The target, a DUF722 domain-containing protein from Weissella: MEDCGLADKVDKLLRNYFAGKIDKQIKAREMYLQFHREVDENIGGGRAQNKYNNAVESQMIKLETDYELNQLNHQKMIVEFWLSGIDKTLRAMLEMHYGKRMTWAQISMKLHYSETTLHLWKNEFKKSVEHYVDL

The starting design, a 65-residue minibinder: NFLEYFLKNGPVEYYKHLKEKMLPARDRGNDRVRRIAEAAERSEGLLERVARQTSAERAADAAAQ

Here is the predicted structure of the unmutated complex.
């Protein structure tokens, strides 16, 4: 189903959040960064101890400031922060559409609100968060 | 700018700062959503008036960012 012109970025983020994909992406990136660091530590010989210490510190700084990992953590935190303050019916609607992949017609029948109302809720929520989702 | 603040202060201070700045923005946005829900329960005409009002408020918030 194609979204009608609101930022695809927010729709993709919500789908990823409710499907649990963000958590998997965070874990995968963390493991990748830890594996890369462990390989460097195993390769660093004793004769280059001062260079090894600088390389380890540089790698730890890269891990702490890794843009992709921090962007994922930021996006997860933003979505959770916004969701913590909304009406439970709206939260259920978002989960039904983005997580369970129900159509708006199906949600309309289940929640007893018009599709027009659901789209107004969805669009207002997306607009409220869109300027905060990127680091 | 969020990225500049992150690079200057590190992740711990960044997230603390971000939560302080975005709490009012979240609460304003969620209040607009709640008002739309209340208007929908009463009438479609009221829903359209509230939607126009919240759109104007959202545009003002975006301009202030």

The site was largely helical. Binder helix 2 lay along a hydrophobic stretch of the target that included M77, I78, F81, W82, W121 and Y132. Helix 1 met target Y67, N70 and L135, while helix 3 reached target L120 and the charged E124 and K127. All structures and binding changes described here were computed, and none was checked by experiment.

## Step 1: Y14L

Binder Y14, in helix 2, hydrogen-bonded to target H74 and rested against H74 and L135. With leucine there, the design ranked lower than the start. The variant could not be placed reliably, but leucine lacks both ring and hydroxyl, so it probably suited the histidine less well.

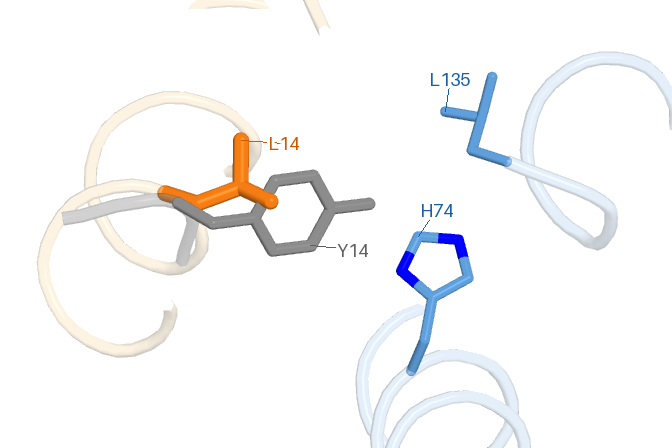
Binder edit Y14L, with the old side chain in gray, the new one in orange, and target H74 and L135 in blue. Only one of the repeated predictions is pictured each time, with dashes for its possible hydrogen bonds; the text goes by what most predictions agree on, which may be fewer bonds.

## Step 2: Y14Q+Y15F

Y14 became glutamine, while its neighbor Y15, which touched target M77, lost its hydroxyl. The result was a predicted loss, with no dependable pose. Glutamine can hydrogen-bond but offers less packing surface than tyrosine, a possible cause that could not be separated from Y15F.

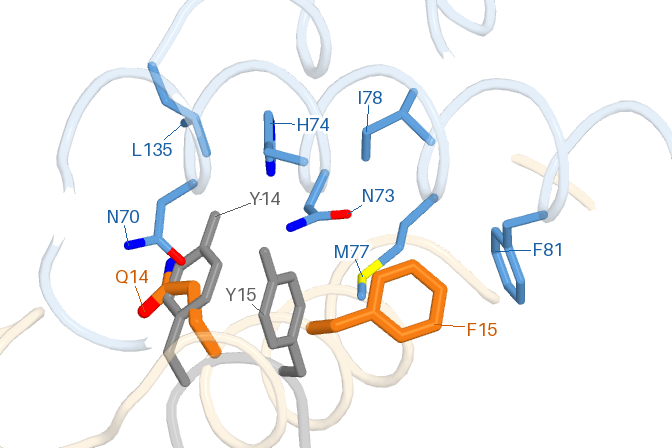
Y14Q+Y15F, with target residues including H74, M77 and L135.

## Step 3: R26K+E44S

Binder R26 lay against target F81 and W82 and hydrogen-bonded to S84 and the F81 backbone. E44, in helix 3, had no lasting target contact. The pair was expected to hurt binding. The new contacts were uncertain, though lysine may have been unable to reproduce the hydrogen bonds of arginine's broad guanidinium group.

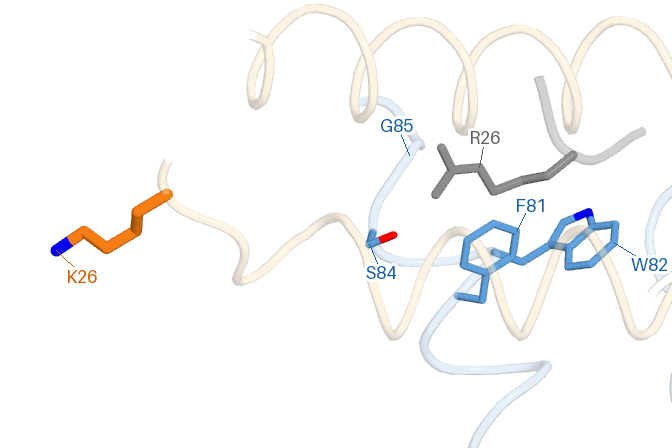
R26K laid onto the earlier pose, with target F81, W82, S84 and G85.

## Step 4: K19F

K19, in binder helix 2, made no consistent contact with the target. Phenylalanine there brought a large predicted gain, and this became the best design so far.

The new ring settled against target M77 and F81, probably burying nonpolar surface that a charged lysine had left uncovered. Elsewhere, binder L18, R26 and V33 picked up target Y132, G85 and W121, respectively. Some contacts were lost, including binder Y14's hydrogen bond to target H74, so that bond was apparently dispensable here.

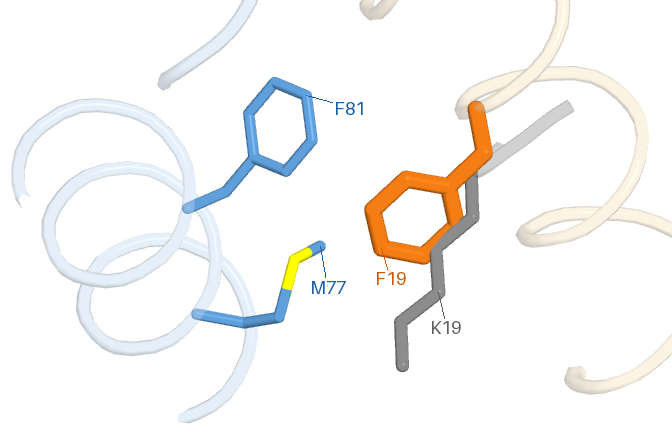
K19F beside target M77 and F81.

## Step 5: S55A+R58S

Both edits fell in helix 3 of the K19F design. S55 had no steady target partner, whereas R58 touched target E124 and K127 and formed a salt bridge with E124. The modelled interface deteriorated sharply. A55 made no lasting contact, and S58 only grazed those two residues. Losing the salt bridge with nothing in its place may have mattered, as may removing the S55 hydroxyl.

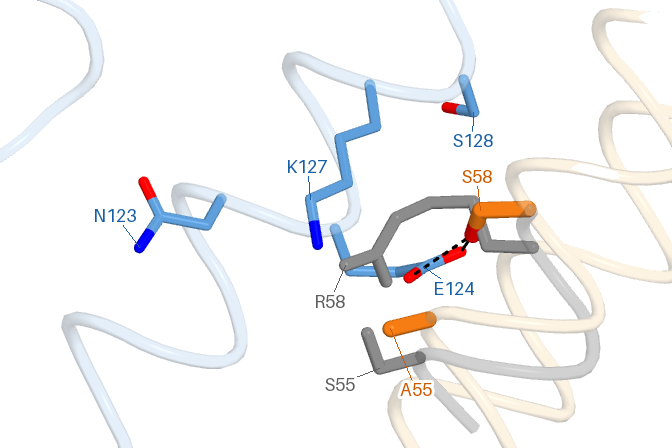
S55A+R58S near target N123, E124, K127 and S128.

## Step 6: F6Y+Y14A

In the best design so far, binder F6 touched target N70, and binder Y14 leaned on target H74. The edited version ranked far lower. Y6 merely brushed target E64 and N70, and A14 lost steady contact, although binder I36 gained target E124. Reduced packing at either edited position could explain the drop.

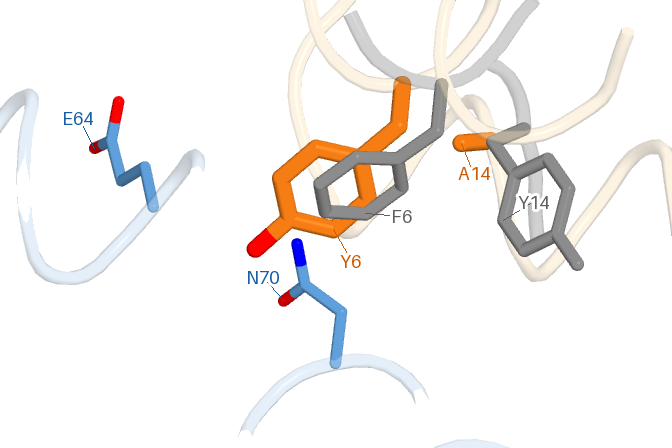
F6Y+Y14A with target E64 and N70, the old binder laid onto the new pose.

## Step 7: Y14M+F19W

These edits replaced two helix 2 rings, Y14 against target H74 and F19 against target M77 and F81. Together they were predicted to destabilize the complex greatly. No trustworthy pose emerged. Tryptophan may have been too bulky, or flexible methionine a poor substitute for tyrosine.

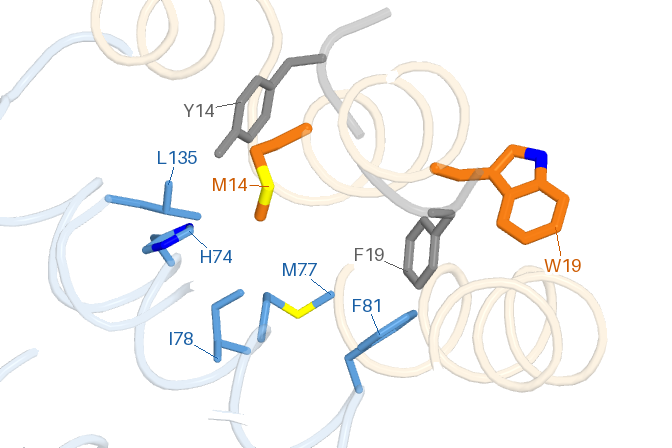
Y14M+F19W among target residues including H74, M77 and F81.

## Step 8: L18V+R32K

Binder L18 contacted target Y132, and binder R32 formed a salt bridge with target E124. Shortening both gave a large predicted loss and left the binding geometry unresolved. Valine has less reach and favors helices less than leucine, while lysine keeps arginine's charge but not its shape. Either could have contributed.

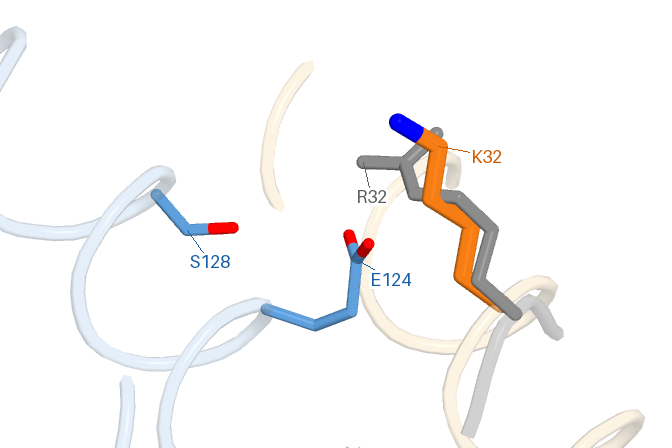
R32K with target E124 and S128.

## Step 9: L3Y+L47F

L3 in helix 1 sat against target Y67, and L47 in helix 3 against target L120. Making both aromatic was expected to hurt badly. Without a reliable structure, crowding by the larger rings remained only a guess.

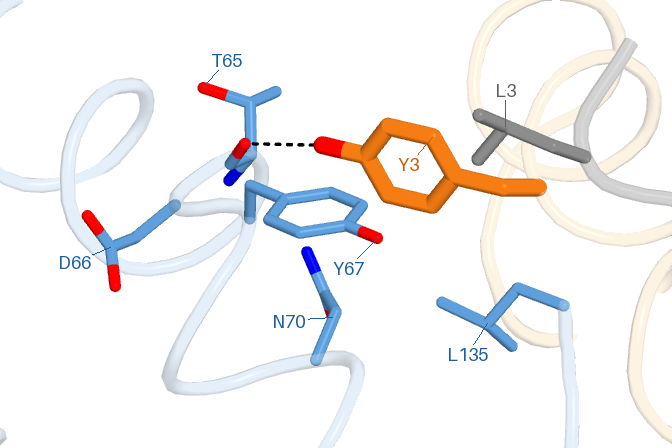
L3Y near target residues including Y67, N70 and L135.

## Step 10: N30L+V33F

Binder N30 hydrogen-bonded to the backbone of target G85. Binder V33 touched target W121 and E124, with a backbone hydrogen bond to W121. The variant ranked far below the best design so far, and its placement was uncertain. Leucine's side chain cannot hydrogen-bond, and phenylalanine may have overfilled the space beside W121.

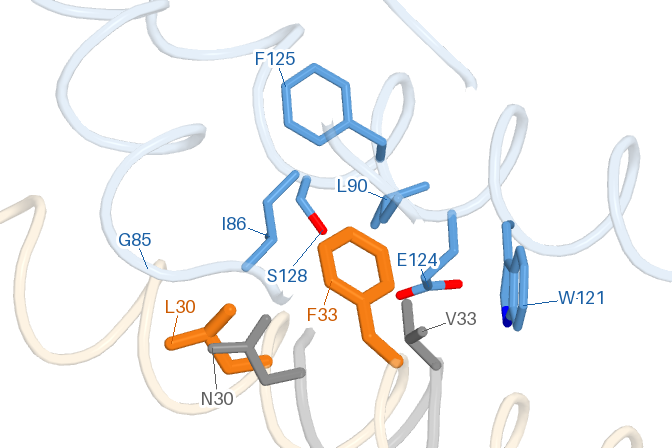
N30L+V33F, with target residues including G85, W121 and E124.

## Step 11: A40K+Q65M

Binder A40 lay against target T117, while the binder's terminal Q65 hydrogen-bonded to target H131 and Y132. A steep predicted loss followed. The new contacts could not be established, but lysine may not have fitted where alanine did, and methionine lacks glutamine's polar amide.

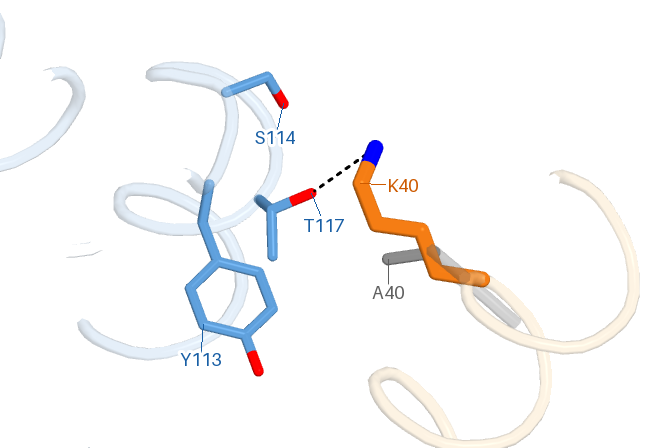
A40K beside target Y113, S114 and T117.

## Step 12: F2V+A37S

F2 in helix 1 touched target L135, and A37 in helix 2 touched target W121. This pair was predicted to destabilize the complex severely, and no clear pose was found. Valine offers less surface and serine adds polarity beside an aromatic ring, so either nonpolar contact may have suffered.

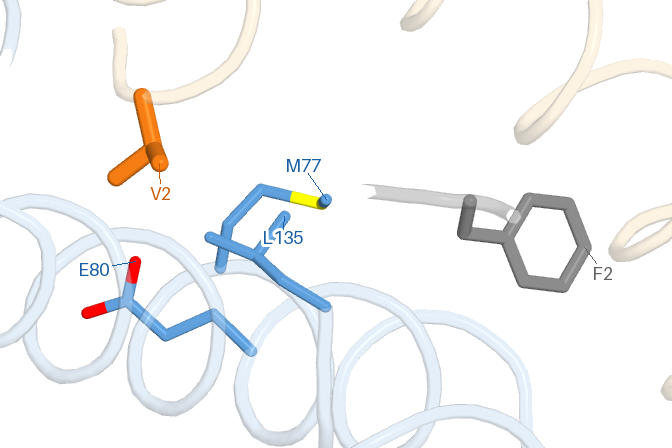
F2V laid onto the earlier pose, with target M77, E80 and L135.

## Step 13: R26V+Q65N

Binder R26 stretched across target F81, W82, G85 and I86 and hydrogen-bonded to the F81 backbone. Binder Q65 bonded to target H131 and Y132. With both shortened, the design ranked much lower. Its arrangement was in doubt, but valine presumably could not span arginine's patch, and asparagine may have fallen short of glutamine's partners.

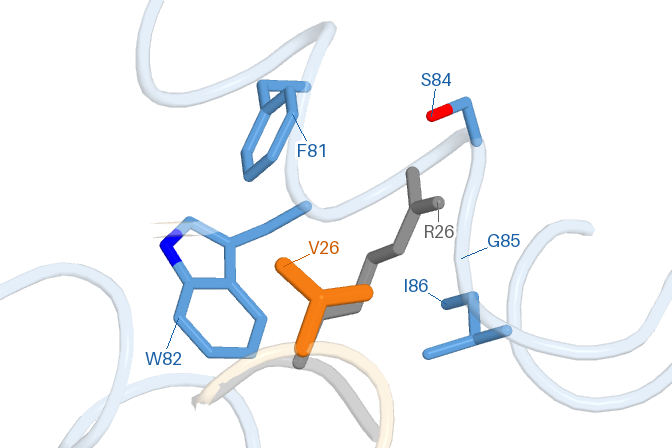
R26V with target F81, W82, S84, G85 and I86.

## Step 14: G29L+V33I

Binder G29 scarcely reached target E124, while binder V33, one helical turn away, contacted target W121 and E124. Enlarging both improved the modelled interface, and they joined K19F in the best design so far.

L29 nestled among target W82, E124, F125 and S128, and I33 met target D87, L90 and W121. Binder Y14 also regained its hydrogen bond to target H74. Leucine probably filled space that glycine had left empty and may have steadied the helix, while isoleucine added modest bulk without a rigid ring. Neither edit was tested alone.

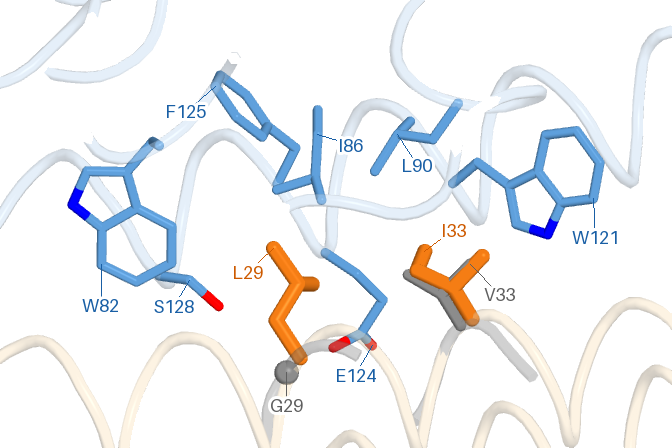
G29L+V33I among target residues including W82, L90, W121 and F125.

## Step 15: T54V

T54, in helix 3 of the updated design, hydrogen-bonded to target E124. Valine, similar in shape but without the hydroxyl, left predicted binding about unchanged and was not kept. V54 only skimmed E124, while binder Y15 gained packing and a hydrogen bond with target H74. Those may have compensated, or the original bond may have contributed little.

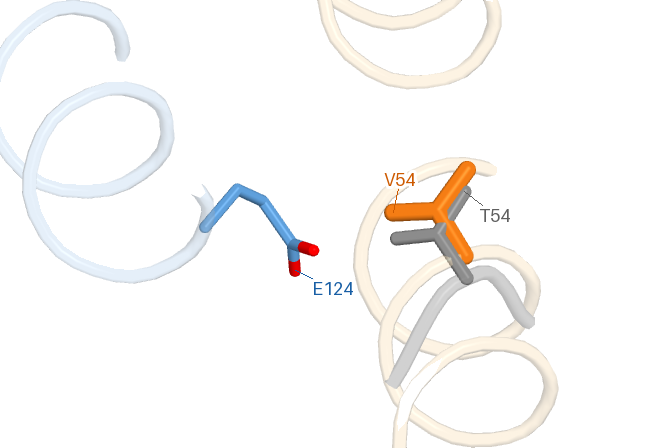
T54V beside target E124.

## Step 16: L46E+R58S

In helix 3, L46 had no persistent target contact, and R58 paired with target E124 and lay against target K127. The edits were predicted to stabilize the complex, and both were kept.

E46 still had no steady partner, but S58 hydrogen-bonded to target E124 and K127, and binder S55 gained a bond to K127. R58S had accompanied a large predicted loss in step 5, when S55 was removed, so the two serines may work together. However, L46E or the intervening helix 2 edits could also account for the difference.

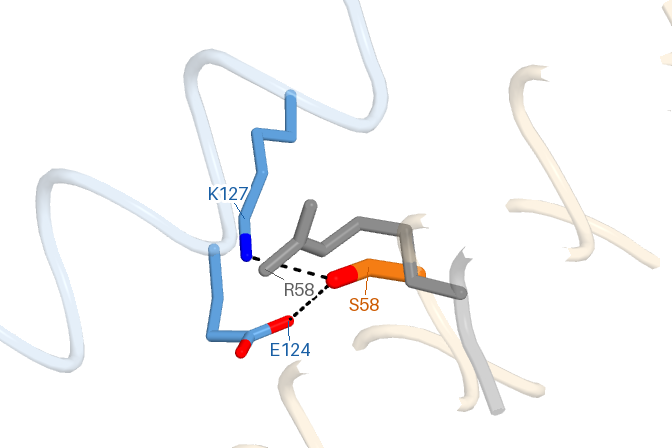
R58S with target E124 and K127.

## The final design and what the target wants

The best design overall carried K19F+G29L+V33I+L46E+R58S and ranked far higher than the start, with a confidently modelled interface.

Its sequence: NFLEYFLKNGPVEYYKHLFEKMLPARDRLNDRIRRIAEAAERSEGELERVARQTSAESAADAAAQ

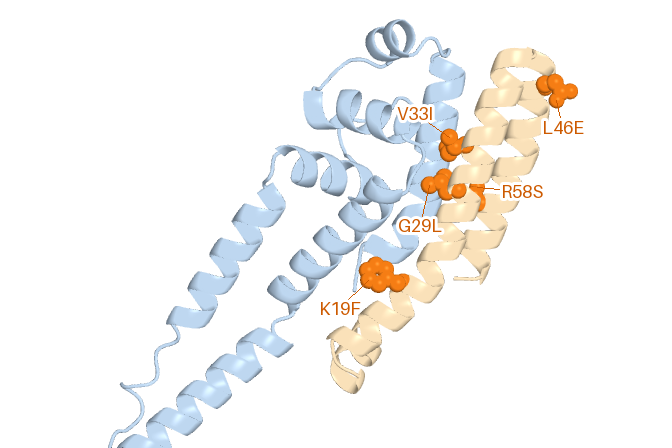
The final complex, with the target in pale blue, the binder in pale orange, and side chains that differ from the start as orange spheres.

The predictions favored a well-filled hydrophobic face on binder helix 2. Phenylalanine at 19, against target M77 and F81, was the only gain traced to a single edit. Leucine at 29 and isoleucine at 33 were favored together, near target W82, F125 and W121.

Around that core, the preferred designs kept binder Y14 against target H74, R26 and N30 bonding to the target backbone, and R32 paired with target E124. On helix 3, serines at 55 and 58 suited the target's E124 and K127 patch, at least alongside L46E.

The predictions argued against replacing binder Y14 or R26, placing larger rings at 3, 19, 33 or 47, shortening F2 or L18, changing Q65, or putting polar side chains at A37 and A40. Most of those cautions came from paired edits, so they apply more firmly to the combinations than to any one position.